Scientist: A proline ringed by the binder's aromatic side chains marks this site on a Cyanovirin-N domain-containing protein from Nectriaceae. The binder is an antibody Fv, numbered sequentially along each chain.

Target: MAFSQSSRNVRLENHTLYADCLEEDNKTWHPTQMDLDRVLGNIDGSFQWGKKAFSKSARNIALEGDSVLKASLENEVGTYGPNQQVNLDEHIANINGELKPYKIN

Starting binder: VH: EVQLVQSGAEVKKPGSSVKVSCKASGGTLTFYEYSWVRQAPGQGLEWMGGIFLDFWLENYAQKFQGRVTITADESTSTAYMELSSLRSEDTAVYYCAREPFDISSGVDSWGQGTLVTVSS VL: NFMLTQPHSVSESPGKTVTISCTRSSGNIGVSYVYWYQQRPGSAPTTVIYRNNKRPSGVPDRFSGSIDSSSNSASLTISGLKTEDEADYYCQSSDGSTYVYVFGGGTKLTVL

Here is the predicted structure of the unmutated complex.
């Protein structure tokens, strides 16, 4: 379910997440990527899943470890505060070698 | 065995809209990605967009961005594609297609196709 | 923003082997899975290859798919050609990050 547990070479370039994800055969590592601007937004200085384009109002975008996205996000009054973070394992999965978003039930 | 049954052929005037339905018999829409693909007469396949119901994420080809809307109604197991501002170049057979979200088989069902003719 | 280029047509005799190429114009072919579809006249397409080289149930093992990173291309190979293989064949892939898919232009296979 959580992508970081079955992925390697995880990196972030700007707002695109890259990884080699293990297919269900447990042998094949498929290179894959996901544009995080498709699934994350910035609402008043906080990351929000299901919104879009967080990077347009973000600074110092970085990935800590394999799964923690960090950035300083613009709030409603136009200022940038301390880094915020979100764990990408919350809603990103490795689905048979491909990074995909999903809901938690 | 799942069947995708699409709504019937339509004749439309330029500038109008069309909404094509795609009903999945014998299953739910969850755990599947639904795509819409068109084929103009004598031409190849053209991907228009898709919907991933388990995250409500819609994706569209740039060519159709702003004119196409893909939706689904889980209670009736029906996906929809609406194309607005129709032009004669939109005359095509429109297919819906279904793929398991886990990509375990690729597209496993195609609808029978819906002919949309745009003429004045 | 990329294209998948296929030959417009290929032909070969029954019993022989044909390979249909699918070349990606920009970006790495390996960044996303490649799919292959067969379409007979008057019919909806059917999947013959998914995830680069896998066959759905019911597709004969004489159909195979491959990826060549050095030429930035995918290939569909059909061995032991039969007259029933005469169809249009399309490759499909995505941009790898936004779940937007592109079809190749299609290849008409004639079995002579």
């Amino acid at each position: 379910m959580a992508f970081s547990q079955s992925s390697r070479n995880v990196r972030l370039e700007n707002h695109t997440l890259y990884a080699d994800c293990l297919e269900e055969d447990n042998k094949t590592w498929h290179p894959t990527q996901m544009d995080l601007d498709r699934v994350l937004g910035n609402i008043d200085g906080s990351f929000q899943w299901g919104k879009k384009a967080f990077s347009k109002s973000a600074r110092n975008i970085a990935l800590e470890g394999d799964s923690v996205l960090k950035a300083s996000l613009e709030n409603e009054v136009g200022t940038y505060g301390p880094n915020q973070q979100v764990n990408l394992d919350e809603h990103i999965a490795n689905i048979n070698g491909e990074l995909k978003p999903y809901k938690i039930n | 065995e799942v069947q995708l049954v699409q709504s019937g052929a339509e004749v439309k005037k330029p500038g109008s809209s069309v909404k094509v339905s795609c009903k999945a018999s014998g299953g739910t829409l969850t755990f599947y990605e639904y795509s819409w693909v068109r084929q103009a007469p004598g031409q190849g396949l053209e991907w228009m967009g898709g919907i991933f119901l388990d995250f409500w994420l819609e994706n569209y080809a740039q060519k159709f961005q702003g004119r196409v809307t893909i939706t689904a109604d889980e209670s009736t197991s029906t996906a929809y594609m609406e194309l607005s501002s129709l032009r004669s170049e939109d005359t095509a057979v429109y297919y819906c297609a279904r793929e398991p979200f886990d990509i375990s088989s690729g597209v496993d069902s195609w609808g029978q196709g819906t002919l949309v003719t745009v003429s004045s | 923003n990329f294209m998948l280029t296929q030959p417009h047509s290929v032909s070969e005799s029954p019993g022989k082997t044909v390979t249909i190429s699918c070349t990606r114009s920009s970006g790495n072919i390996g960044v996303s899975y490649v799919y292959w579809y067969q379409q007979r006249p008057g019919s909806a397409p059917t999947t013959v290859i998914y995830r680069n080289n896998k066959r759905p149930s019911g597709v004969p093992d004489r159909f195979s798919g491959s990826i060549d990173s050095s030429s930035n291309s995918a290939s569909l190979t059909i061995s032991g050609l039969k007259t029933e293989d005469e169809a249009d064949y399309y490759c499909q892939s995505s941009d790898g990050s936004t779940y937007v898919y592109v079809f190749g232009g299609g290849t008409k296979l004639t079995v002579l």

Colleague: All structures and binding effects here are computed predictions, not laboratory measurements. Binder residues are labelled heavy-chain or light-chain; the others are the target's. Each round is compared with the template, the best design so far.

Scientist: What about light-chain p.Val31Leu + p.Ser32Pro + p.Ser97Tyr? The first two positions graze His30; the third contacts Gln33 and Met34 and shares a backbone hydrogen bond with Asp35.

Colleague: They are expected to hurt greatly. No reliable pose emerges, so contacts cannot explain why.

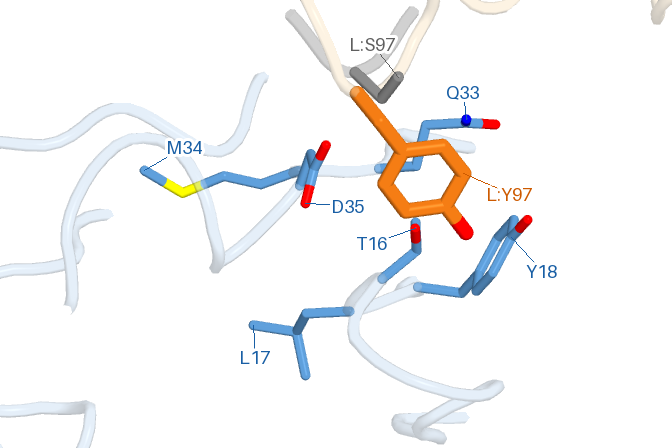
Light-chain p.Ser97Tyr overlaid on the earlier pose near Gln33, Met34 and Asp35, with the old side chain gray, the new orange and the target blue. Each close-up shows one of several predicted models, with close polar atoms joined by dashes; the discussion ignores those that don't recur across predictions.

Scientist: And heavy-chain p.Ile103Ser + light-chain p.Ser97Ala? The isoleucine rests against Asn96, the serine along Gln33 to Asp35.

Colleague: The calculation favors this pair, which becomes the template. Heavy-chain Ser103 hydrogen-bonds to Lys100, while light-chain Ala97 keeps the Asp35 bond. A hydroxyl may suit the polar surroundings of Lys100, though either mutation could be responsible.

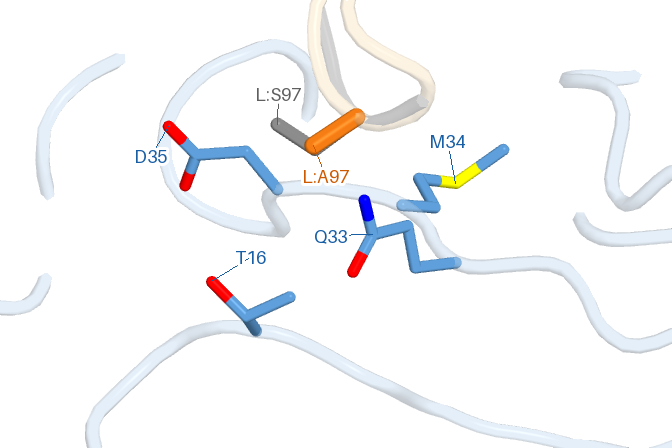
Light-chain p.Ser97Ala beside Gln33, Met34 and Asp35.

Scientist: Next, heavy-chain p.Asp54Asn + p.Phe101Leu + light-chain p.Tyr33Arg? The aspartate skims Tyr102 and Lys103, the phenylalanine meets Ile95 and Lys100, and the tyrosine engages Glu23, His30, Asn96 and Glu98.

Colleague: Predicted affinity is about unchanged, so the template stays. The arginine forms salt bridges with Glu23 and Glu98, and both new heavy-chain residues contact Tyr102, but the leucine leaves Ile95. Gains and losses may cancel.

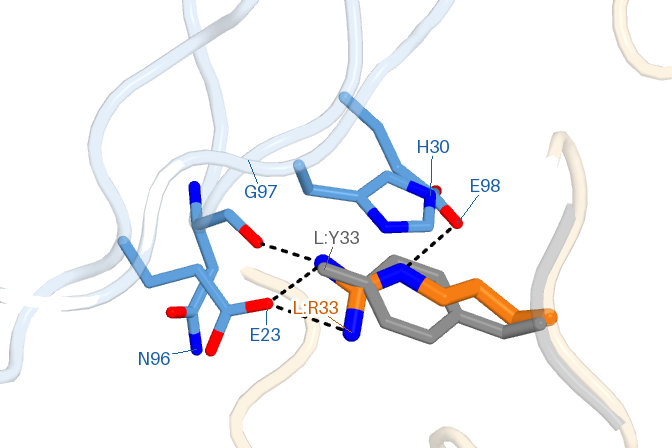
Light-chain p.Tyr33Arg among Glu23, His30 and Glu98.

Scientist: How about light-chain p.Asp95His + p.Ala97Asn? These positions make backbone hydrogen bonds with Gln33 and Asp35, respectively.

Colleague: That is expected to reduce affinity. Both bonds disappear, suggesting the loop no longer fits closely along the target's strand.

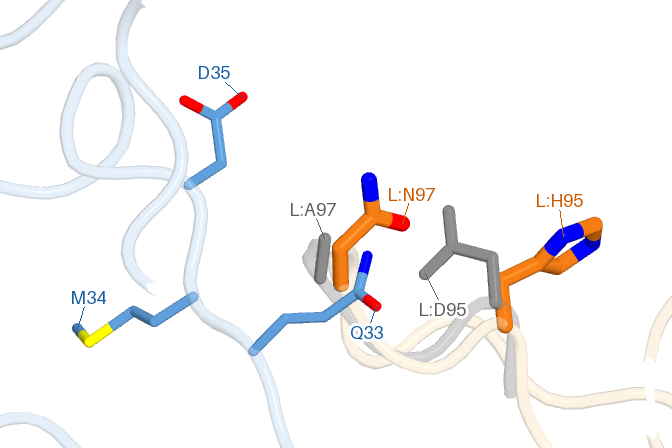
Light-chain p.Asp95His + p.Ala97Asn near Gln33, Met34 and Asp35.

Scientist: What of heavy-chain p.Asp54Asn alone, where the aspartate only brushes Tyr102, Lys103 and Ile104?

Colleague: It is expected to enhance affinity and is carried forward. The asparagine lies against Tyr102 and hydrogen-bonds to the Lys103 backbone. Heavy-chain Phe55 reaches His91 and takes over Trp49 and Gly50 from heavy-chain Trp56. Removing the charge may let this loop settle.

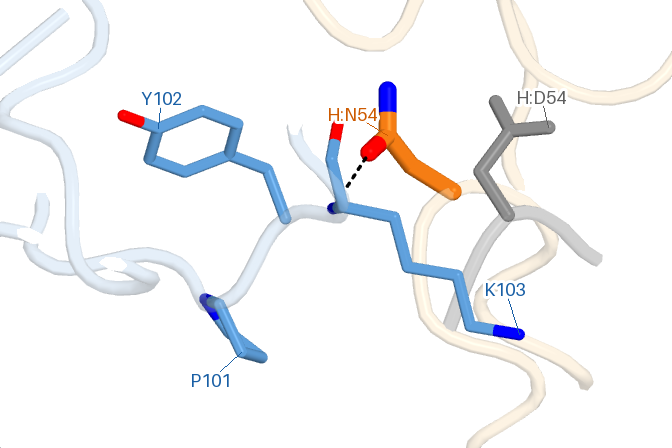
Heavy-chain p.Asp54Asn beside Pro101, Tyr102 and Lys103.

Scientist: Then heavy-chain p.Asn54Pro + light-chain p.Ser32Thr? That asparagine holds Tyr102 and Lys103, while the serine grazes His30.

Colleague: The calculation is roughly indifferent, and the template stands. Proline loses the Lys103 bonds, while light-chain Gly30 gains a backbone bond to His30. The asparagine's bonds therefore seem dispensable or replaceable.

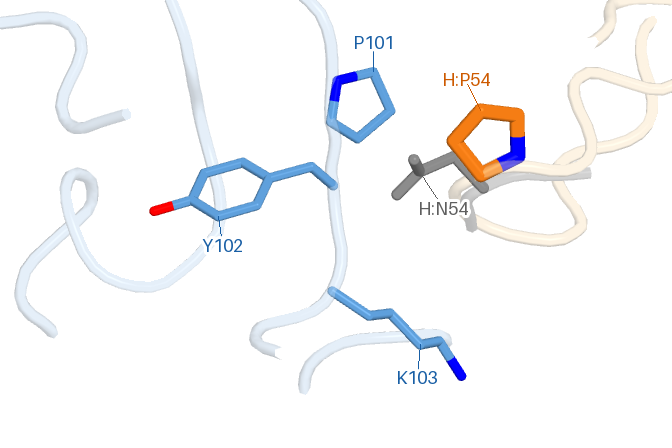
Heavy-chain p.Asn54Pro beside Pro101, Tyr102 and Lys103.

Scientist: Consider heavy-chain p.Trp56Asn + light-chain p.Val31Thr + p.Gly96Pro. The tryptophan leans on Lys103, the valine skims His30, Pro31 and Gln33, and the glycine hardly reaches Gln33.

Colleague: Together they are expected to help, giving a new template. The threonine nestles against Pro31 and the proline against Gln33, while the asparagine largely releases Lys103. Heavy-chain Ser103 and light-chain Arg51 also pick up Glu98. Proline may steady its loop, but no mutation can be credited alone.

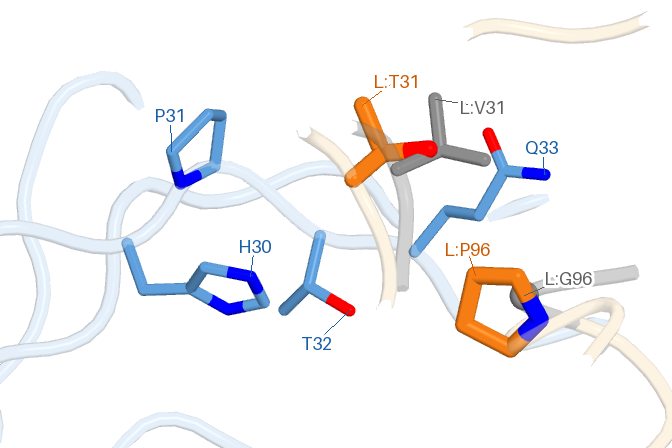
Light-chain p.Val31Thr + p.Gly96Pro along His30 to Gln33.

Scientist: And light-chain p.Tyr33His + p.Ala97Trp? The tyrosine hydrogen-bonds to Glu23, His30 and Asn96; the alanine sits along Gln33 to Asp35.

Colleague: The calculation strongly disfavors them. Without a dependable pose, crowding by tryptophan and histidine's shorter reach are only guesses.

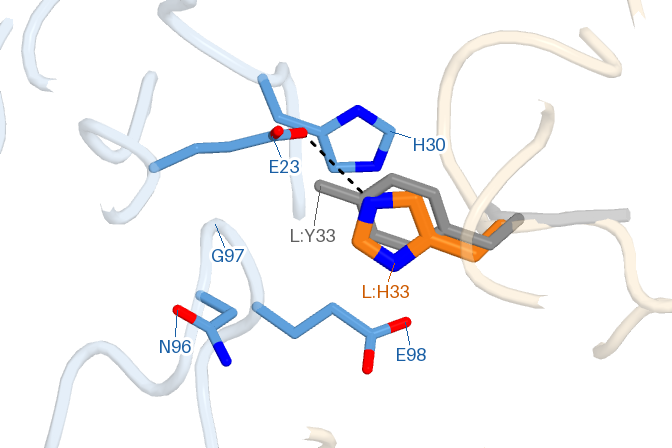
Light-chain p.Tyr33His near Glu23, His30 and Asn96.

Scientist: What about heavy-chain p.Phe55Leu + light-chain p.Tyr33Arg? The phenylalanine lies among Val39, Trp49, Gly50, His91, Pro101 and Tyr102; the tyrosine has those same hydrogen bonds.

Colleague: Affinity is expected to fall sharply. Arginine makes its salt bridges, but leucine retains only Pro101 and Tyr102, and heavy-chain Asn54 loses its hold. An underfilled pocket probably contributes.

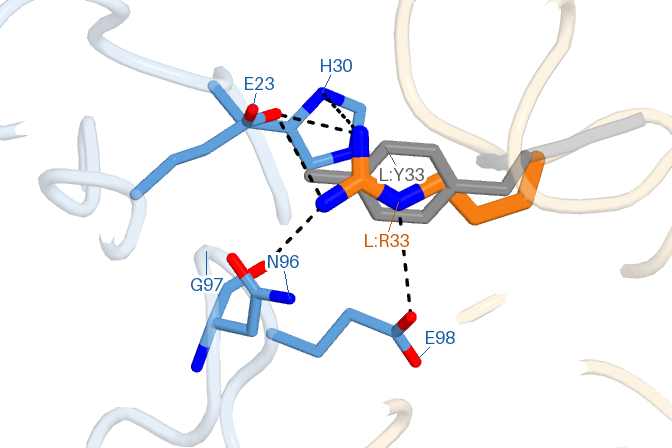
Light-chain p.Tyr33Arg beside Glu23, Asn96 and Glu98.

Scientist: How do light-chain p.Pro96Gly + p.Ala97Ser fare? Both current residues touch Gln33, and the alanine also meets Met34 and Asp35.

Colleague: Restoring these starting residues is expected to hurt. Serine keeps the alanine's contacts, but glycine scarcely reaches Gln33 and may loosen the loop.

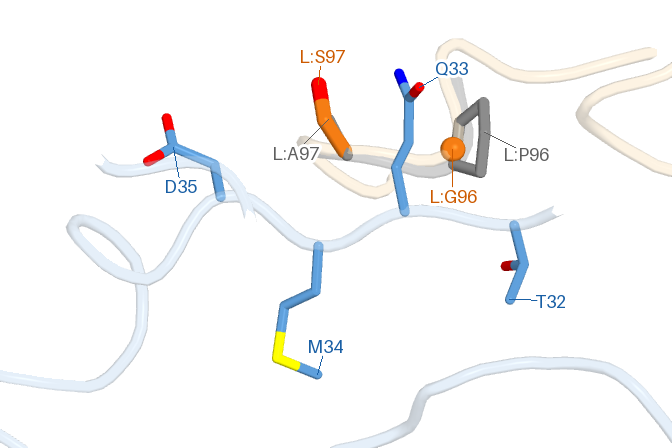
Light-chain p.Pro96Gly + p.Ala97Ser along Thr32 to Asp35.

Scientist: And heavy-chain p.Phe55Trp + p.Phe101Glu? The first ring occupies the Val39 pocket; the second rests on Ile95 and Lys100.

Colleague: They are expected to reduce affinity greatly. Tryptophan loses Val39 and Gly50, and glutamate keeps only the backbone bond to Lys100. The larger ring may fit poorly, and a carboxylate is probably a poor partner for nonpolar Ile95.

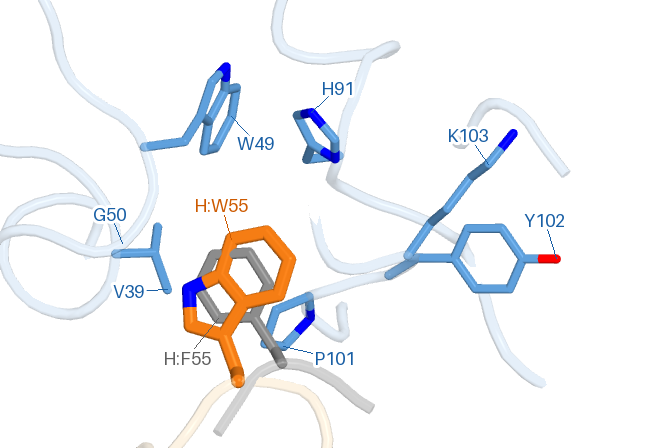
Heavy-chain p.Phe55Trp among Val39, Trp49, His91 and Pro101.

Scientist: Next is heavy-chain p.Pro100Glu + light-chain p.Tyr35His + p.Tyr99Phe. The first two positions brush Lys100 and Glu98, respectively; the third contacts Met34 and Pro101 and hydrogen-bonds to the Leu99 backbone.

Colleague: This set is disfavored by the calculation. Neither the glutamate nor the histidine makes steady contact. Phenylalanine, lacking the hydroxyl, drops the Leu99 bond, and heavy-chain Ser103 loses its bonds to Glu98 and Lys100. New polar contacts nearby apparently fail to compensate.

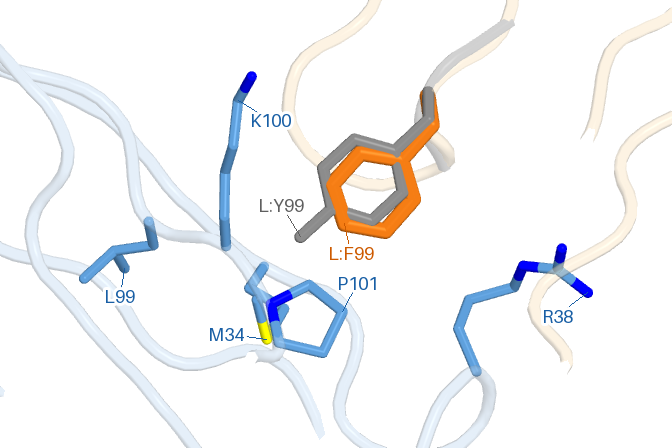
Light-chain p.Tyr99Phe near Met34, Leu99 and Pro101.

Scientist: What of heavy-chain p.Phe101Leu + light-chain p.Tyr33Arg? The phenylalanine covers Ile95 and Lys100; the tyrosine spans Glu23, His30, Asn96 and Glu98.

Colleague: The pair is expected to hurt. The arginine's salt bridges return, but leucine misses Ile95, heavy-chain Glu33 loses its bridge to Lys100, and heavy-chain Asn54 loses contacts. Earlier, the accompanying heavy-chain p.Asp54Asn may have masked this pair's cost.

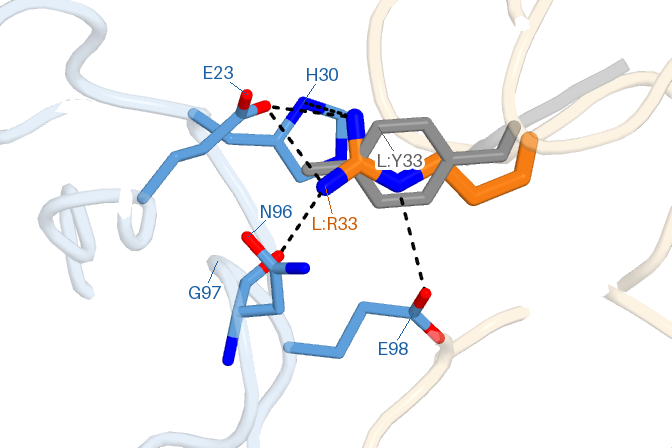
Light-chain p.Tyr33Arg with Glu23, His30 and Glu98.

Scientist: And light-chain p.Gly30Trp + p.Thr98Asp? The glycine's backbone bonds to His30, and the threonine skims Arg38.

Colleague: Reduced affinity is expected. The backbone bond survives, but aspartate forms no salt bridge with Arg38. Neighboring light-chain residues lose Pro31 and Met34, suggesting that both loops shift.

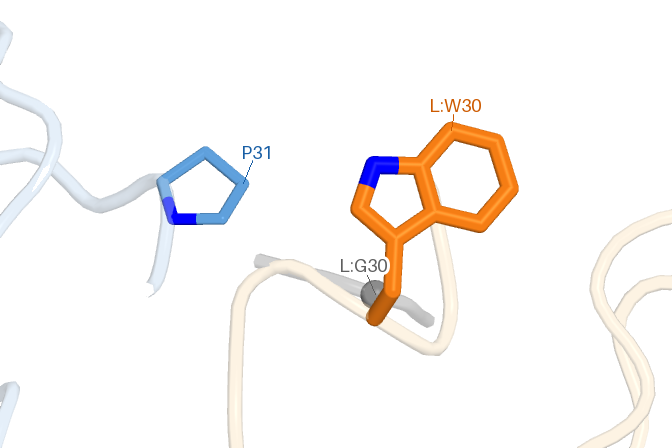
Light-chain p.Gly30Trp beside Pro31.

Scientist: How about light-chain p.Ser32Tyr, where the serine just reaches His30?

Colleague: It is strongly disfavored by the calculation. Tyrosine merely grazes His30 and Gln33, and light-chain Ala97 loses Met34. Its bulk may disturb the loops, but the contacts hardly explain so large an effect.

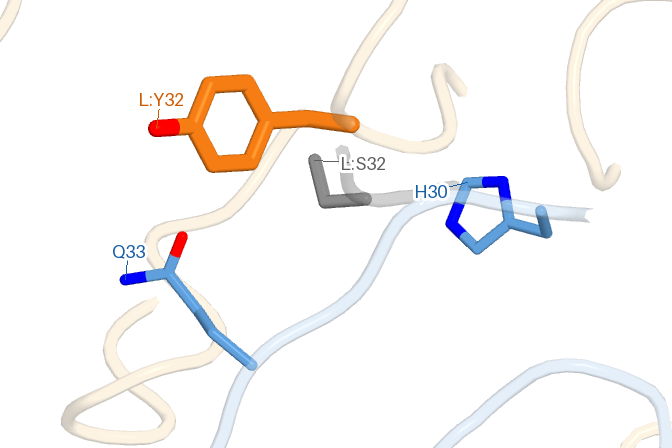
Light-chain p.Ser32Tyr near His30 and Gln33.

Scientist: Which design comes out best overall?

Colleague: The template from round seven, with greatly enhanced predicted affinity over the start. It carries heavy-chain p.Asp54Asn + p.Trp56Asn + p.Ile103Ser and light-chain p.Val31Thr + p.Gly96Pro + p.Ser97Ala.

Final binder: VH: EVQLVQSGAEVKKPGSSVKVSCKASGGTLTFYEYSWVRQAPGQGLEWMGGIFLNFNLENYAQKFQGRVTITADESTSTAYMELSSLRSEDTAVYYCAREPFDSSSGVDSWGQGTLVTVSS VL: NFMLTQPHSVSESPGKTVTISCTRSSGNIGTSYVYWYQQRPGSAPTTVIYRNNKRPSGVPDRFSGSIDSSSNSASLTISGLKTEDEADYYCQSSDPATYVYVFGGGTKLTVL

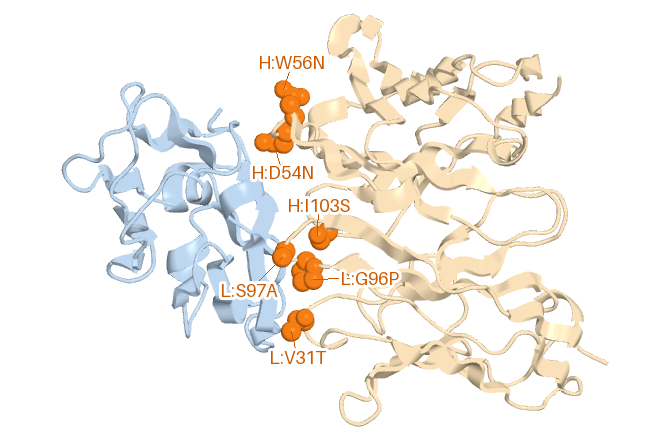
The final complex, with the target pale blue, the binder pale orange and side chains that differ from the start as orange spheres.

Scientist: So what does this target want from a binder?

Colleague: The predictions favor an aromatic core: heavy-chain Phe52 and Phe55 and light-chain Tyr99 around Pro101, with heavy-chain Phe101 against Ile95. Around it they favor polar partners: light-chain Tyr33 and Arg51 for Glu23, Asn96 and Glu98, and heavy-chain Glu33 and Ser103 for Lys100. Neutral asparagine at heavy-chain 54 is the only gain isolated by a single mutation. Along Pro31 to Asp35, they favor compact light-chain Thr31, Pro96 and Ala97, with the backbone bond to Asp35 intact.

They argue against bulk at light-chain 32. Less certainly, because those mutations come in groups, they also disfavor large residues at light-chain 97, resizing heavy-chain Phe55, and trading aromatic contacts for extra charges.